Our target was a DUF4399 domain-containing protein from Burkholderiales.

Target sequence: MQLTTVFLRRAGVVIAGSLLAASAFAQSVSFVEPLDGATVSSPFKVKFAVKGMDVKPAGDMTAKTGHHHLLINKGAMKAGEMIPMDDMHLHFGKGQTETEVKLPPGQYTLTMQFANGAHQSYGPEWAKSIQVTVK

Starting nanobody: EVQLLESGGGLVQPGGSLRLSCAASGFTISDYQMSWVRQAPGKGPEWVSGIDPYTGTTYYADSVKGRFTISRDNSKNTLYLQMNSLRAEDTAVYYCARHSEALATPLGDYRGQGTLVTVSS

Predicted complex (target, then binder):
Amino acid sequence: MQLTTVFLRRAGVVIAGSLLAASAFAQSVSFVEPLDGATVSSPFKVKFAVKGMDVKPAGDMTAKTGHHHLLINKGAMKAGEMIPMDDMHLHFGKGQTETEVKLPPGQYTLTMQFANGAHQSYGPEWAKSIQVTVK
Amino acid sequence: EVQLLESGGGLVQPGGSLRLSCAASGFTISDYQMSWVRQAPGKGPEWVSGIDPYTGTTYYADSVKGRFTISRDNSKNTLYLQMNSLRAEDTAVYYCARHSEALATPLGDYRGQGTLVTVSS
């Protein structure tokens, strides 16, 4: 009777490596508030975070700095693309990382896009989209 | 107290020109994102043009691009909209708007009475 040989072949040794690979891309920008899928009343608080760059006001062209833009029903913008300053592209040009936002009732894709002092997008790696319902 | 006083509207023929003014008081316009918003009879408000306070970059709705020019005179604390090649669809009450750091809205805060532009033959 060979009872012990089966226990040595548990093959439990293959677990560790795949977890490290899954964490390769930390969020560079995020909505601290609201969370993806939230239902909110207008006006509602929006909080932003960025990692890997510093927040500076619009007009400051210091390398690795920028400010947040809230895109309404728009996706991430290509690197170097000028972010419009209109009713669908809100600029937080004083370097604020939180504000209240007023929108009519409806369903929205909200995209946070980080951009330099001249409003040129840092690209999709510096953007994050969420879905929000405003009641 | 923040005040926005629009002026310069009137009756003009198609193809004509007008310059709108917005005298601001209670704040310095060069510190804020400023825009023009218009509301045609029976329609909702529409964003027309904006100016970035830091870079001076100007922006326009597709419907007015190439015809309208936003500008400001910081020494007079005044925003302008030069409107050329006017069309019947430009008929509206025009408002200037200040964008607040504390409350963000797509059209900004427009609180003046506006100035009526009528484009008619």

Every structure here came from a model, and every effect on binding was predicted from those structures, not measured.

## Variant 1: L107Q

Let's begin in the binder's CDR3, numbering residues sequentially along each chain. The swap L107Q replaced a leucine that only grazed the target's D87. Predicted binding was sharply reduced, and the starting design remained the running best. No reliable complex emerged, and so faint a contact did not explain so large a loss.

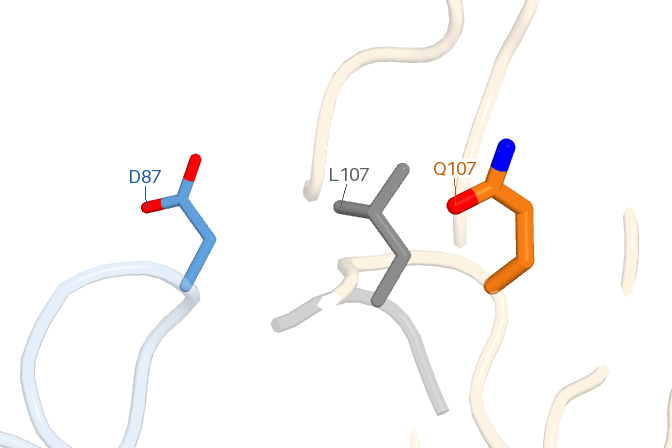
L107Q near target D87, overlaid on the earlier design's pose, with the old side chain gray, the new one orange and the target's residues blue. Only one of the repeated predictions is pictured each time, with dashes for its possible hydrogen bonds; the text goes by what most predictions agree on, which may be fewer bonds.

## Variant 2: D52E+Y59G+E101N

Here three swaps came together. The binder's D52 had rested against target M85 and H119, hydrogen-bonding to the histidine. Y59 had covered target P84 and M85, while E101 met target K94 and made a backbone hydrogen bond to T99. Computed binding went down steeply. The model could not place this variant with confidence, and the result alone could not single out a culprit.

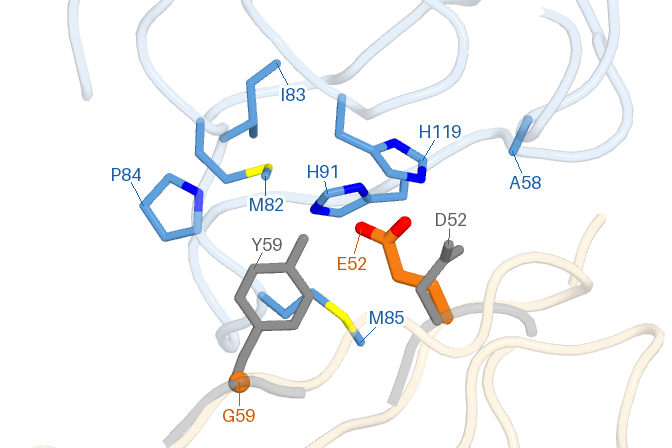
D52E and Y59G, with target residues including P84, M85 and H119.

## Variant 3: A102S

This swap added a hydroxyl to a CDR3 alanine whose backbone hydrogen-bonded to target T99 and E100. Predicted binding was essentially unchanged, so the swap was not kept. Serine preserved both bonds, and binder E101 picked up a backbone hydrogen bond to target Q96. A contact made through the main chain probably suited either small residue.

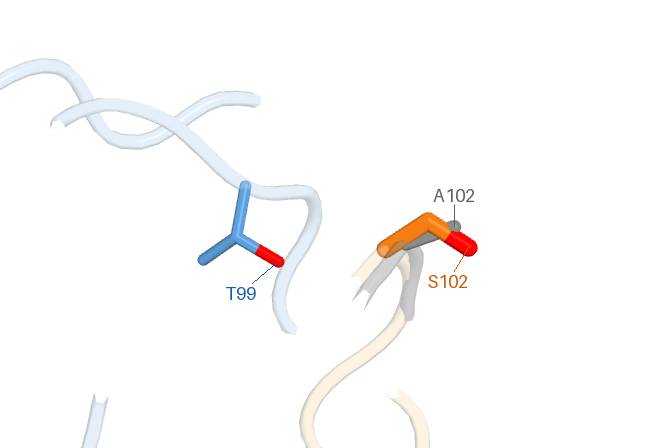
A102S beside target T99.

## Variant 4: D52E

Now D52E came alone, lengthening the CDR2 acid that touched target M85 and H119. The result was a large predicted loss, with no trustworthy pose. Since the charge stayed the same, reach was the likely issue: one extra methylene could have pushed the carboxylate out of line with the histidine.

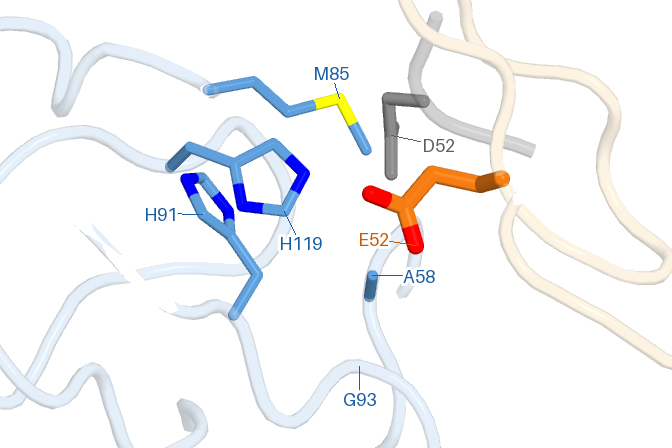
D52E among target A58, M85, H91, G93 and H119.

## Variant 5: D52L

What about leucine in place of that same aspartate, against target M85 and H119? This variant was predicted to bind far worse, and its placement was uncertain. Leucine's branched shape resembles aspartate's, but it cannot hydrogen-bond through its side chain, so hydrophobic contact with the methionine was apparently no substitute.

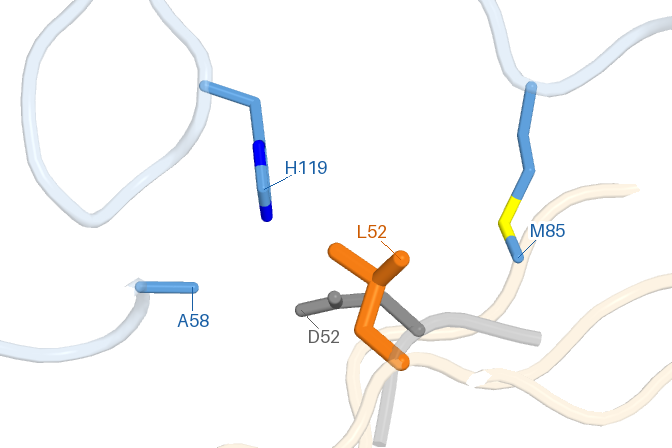
D52L with target A58, M85 and H119.

## Variant 6: D52R+Y54N+Y59F

These swaps all fell in CDR2, where D52 had met target M85 and H119, Y54 had lain against A58 and G93, and Y59 against P84 and M85. The modelled interface deteriorated badly.

R52 stayed against its neighbours but hydrogen-bonded to the backbone of target I83 instead of to H119. F59 kept the tyrosine's contacts, while N54 made no lasting ones. Elsewhere, binder E101 gained hydrogen bonds to target G93, K94 and Q96, and binder D31 lost its bond to K94. Losing the histidine bond and the ring at 54 may have outweighed the additions.

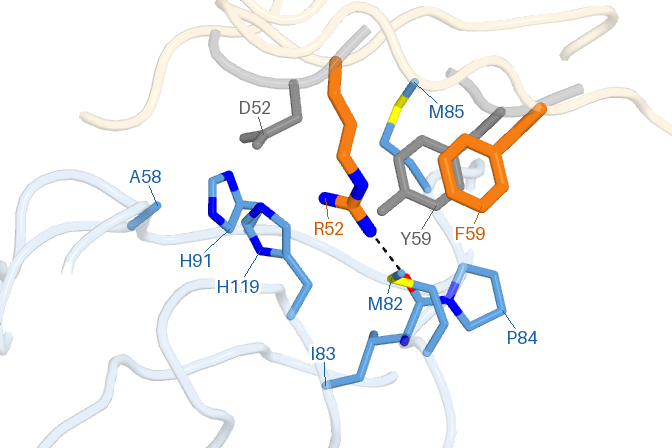
D52R and Y59F, with target residues including I83, P84, M85 and H119.

## Variant 7: Y59M+E101D+A102S

Still on the starting design, these swaps changed the tyrosine over target P84 and M85, the glutamate against K94, and the alanine bonded to T99 and E100. Predicted binding was improved, and all three were carried into the new running best.

M59 lay along the target loop from M82 through M85, D101 formed a salt bridge with target K94, and the backbone bonds at 101 and 102 held. The binder's framework W47 traded its contact with target D87 for a hydrogen bond to the M85 backbone, while Y54 reached target K94 and L107 settled against D87. Flexible methionine may have followed the loop more closely, and the shorter acid may have met the lysine better, but neither was tested alone.

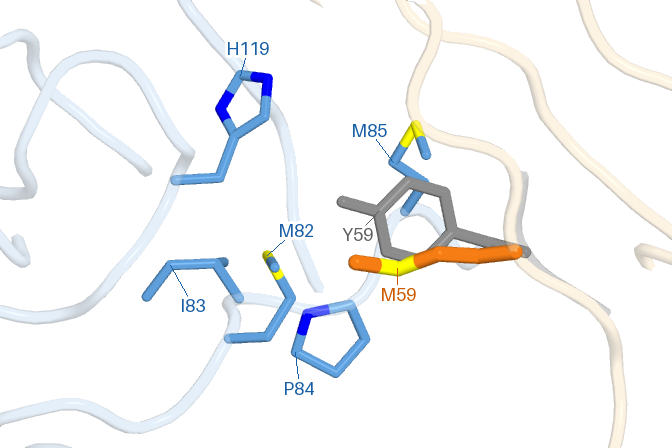
Y59M with target M82, I83, P84, M85 and H119.

## Variant 8: Y54I+L103I+P106I

Isoleucine replaced three binder residues: Y54, against target A58, G93 and K94; L103, against target E100; and P106, against D87 and the target's own L103. Computed binding fell a long way, and no dependable pose was found. Losing an aromatic face, adding branching near the backbone or giving up proline's rigidity could each have contributed.

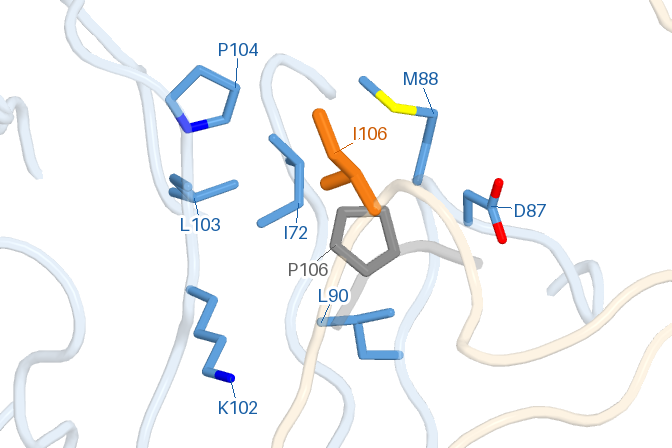
P106I, with target residues including I72, D87, L90 and L103.

## Variant 9: Y54R

This time only the CDR2 tyrosine over target A58, G93 and K94 changed. The variant was predicted to bind worse than the running best. Arginine touched target P57 and A58 but let go of G93 and K94. A flat ring probably fitted better over the glycine, and a positive charge may have been unwelcome near the lysine.

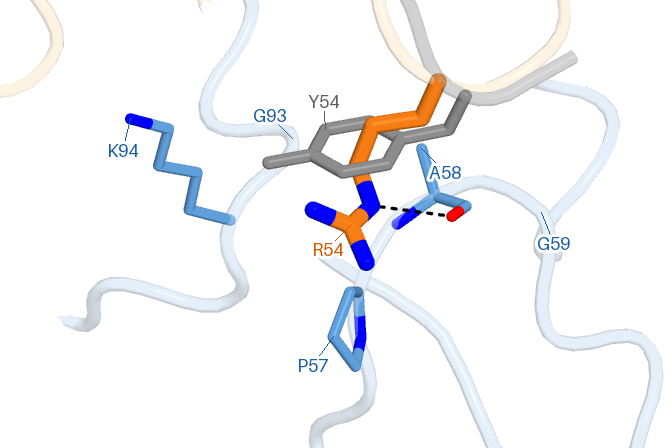
Y54R with target P57, A58, G59, G93 and K94.

## Variant 10: D52Q

Back at the binder's D52, still against target M85 and bonded to H119, the swap was to glutamine. A heavy predicted loss followed, without a credible complex. Glutamine can hydrogen-bond, but it is neutral and as long as glutamate. Taken with D52E and D52L, this suggested a need for both short reach and suitable polarity.

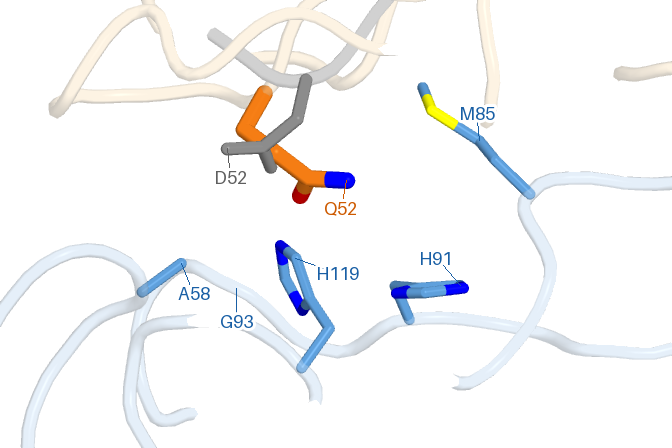
D52Q among target A58, M85, H91, G93 and H119.

## Variant 11: T55S

This swap removed a methyl group from a CDR2 threonine that lightly brushed target G59, G117, A118 and H119. Computed binding went down. S55 gained a hydrogen bond to target H119, but binder D52 lost its packing against that histidine. The new bond may have come at the expense of a better arrangement next door.

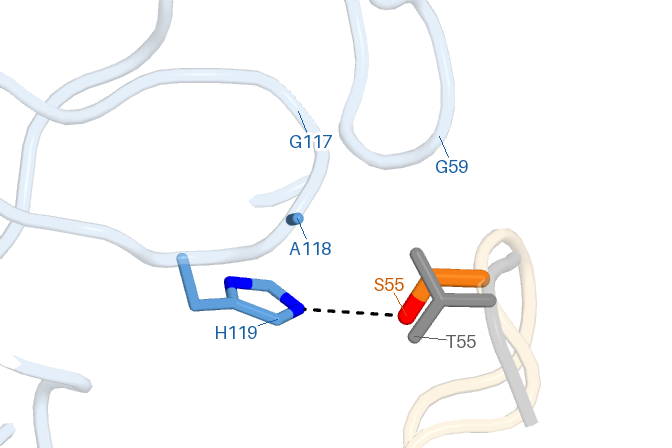
T55S with target G59, G117, A118 and H119.

## Variant 12: D31Q+D52N+P106N

Each CDR took one swap. D31 had only skimmed target K94, D52 had held M85 and H119, and P106 had sat against target D87 and L103. Predicted binding was greatly reduced, and the model settled on no convincing pose. Asparagine kept aspartate's size without its charge, but the accompanying swaps left open whether that mattered.

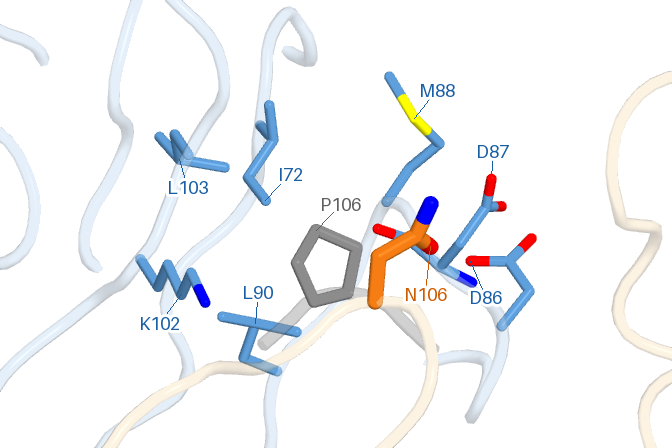
P106N overlaid on the earlier design's pose, with target residues including D87, L90 and L103.

## Variant 13: Q33R+M59Y+S102E

In CDR1, Q33 had touched target M85. M59 had spanned target M82 through M85, and S102 had made the backbone bonds to T99 and E100. With these swaps, the modelled interface deteriorated severely.

R33 still met M85, but the restored tyrosine reached only P84 and M85. E102 lost both backbone bonds, and binder T105 and L107 came away from target K102 and D87, respectively. A larger acid beside target E100 may have pried CDR3 off the strand, though that swap was not isolated.

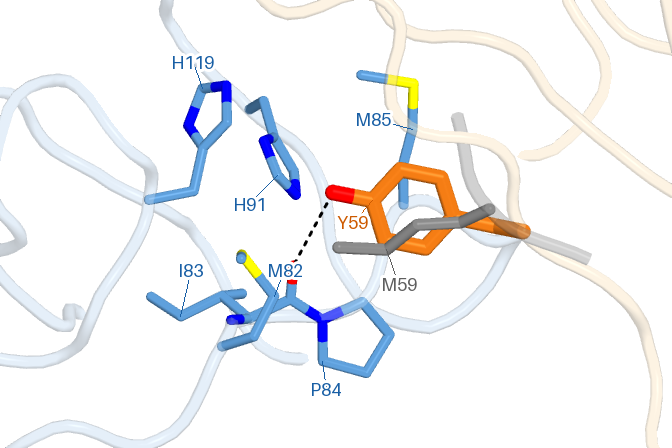
M59Y, with target residues including M82, I83, P84 and M85.

## Variant 14: T57F+A104Q+P106Y

All three swaps added bulk. Binder T57 had just brushed target M85. A104 had touched target F92 and paired its backbone with E100 and K102, while P106 had rested on target D87 and L103. The variant was predicted to bind much worse, with no pose secure enough to read. Crowding along CDR3 was one plausible cause.

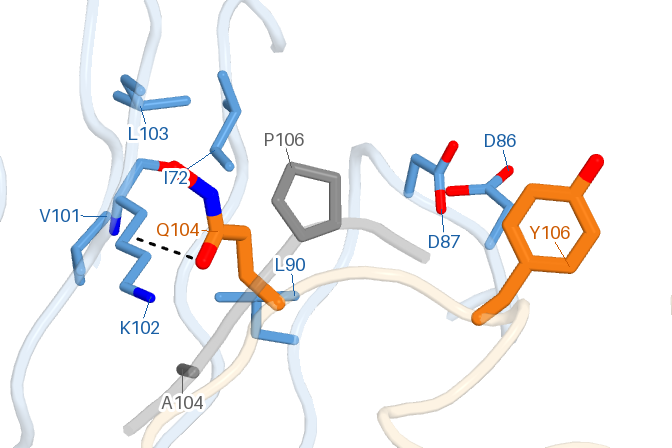
A104Q and P106Y, with target residues including D87, V101, K102 and L103.

## Variant 15: S100D

This swap put an acid in place of a CDR3 serine that had no persistent contact with the target. It brought a predicted gain and became the running best. D100 made no stable contact either, although binder T57 now rested against target M85. The contacts did not really explain the gain; a shift in loop shape or longer-range electrostatics might have contributed.

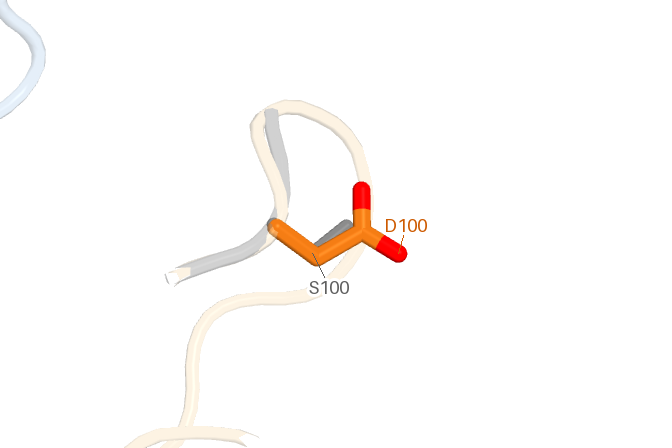
S100D, with no target residue close enough to be drawn.

## What the predictions favored

The best design overall was Y59M+S100D+E101D+A102S, predicted to bind far better than the start, with a confidently modelled interface.

Final nanobody: EVQLLESGGGLVQPGGSLRLSCAASGFTISDYQMSWVRQAPGKGPEWVSGIDPYTGTTMYADSVKGRFTISRDNSKNTLYLQMNSLRAEDTAVYYCARHDDSLATPLGDYRGQGTLVTVSS

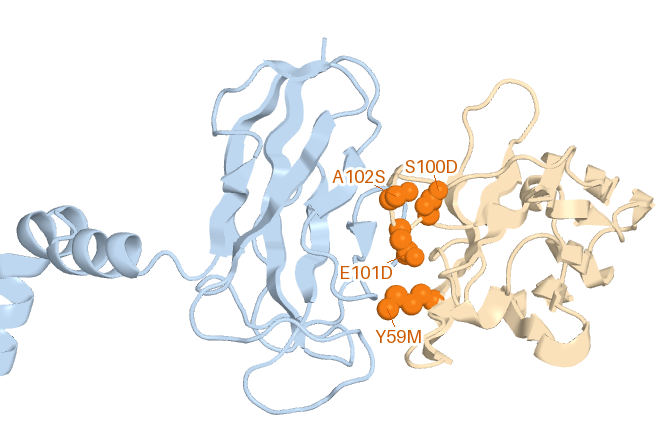
The whole final complex, with the target pale blue, the binder pale orange and the side chains that differ from the start as orange spheres.

So what did this target want? The predictions favored a CDR3 whose backbone, at binder positions 101, 102 and 104, hydrogen-bonded along target T99 to K102. That went with alanine or serine at 102, a retained A104 and P106, and an aspartate at 101 paired with target K94. Aspartate at binder position 100 and leucine at 107 were also preferred, for less obvious reasons.

Around target M85 and H119, they favored a CDR2 with the short acid D52, the aromatic Y54, threonine at 55 and, as part of a combined change, flexible methionine at 59. Binder Q33, W47 and T57 completed the packing around M85.

They argued against longer or nonpolar side chains at 52, arginine at 54, serine at 55 and glutamine at 107. More tentatively, since those swaps came in groups, they discouraged replacing P106 or adding bulk at 102 and 104, where the two backbones met.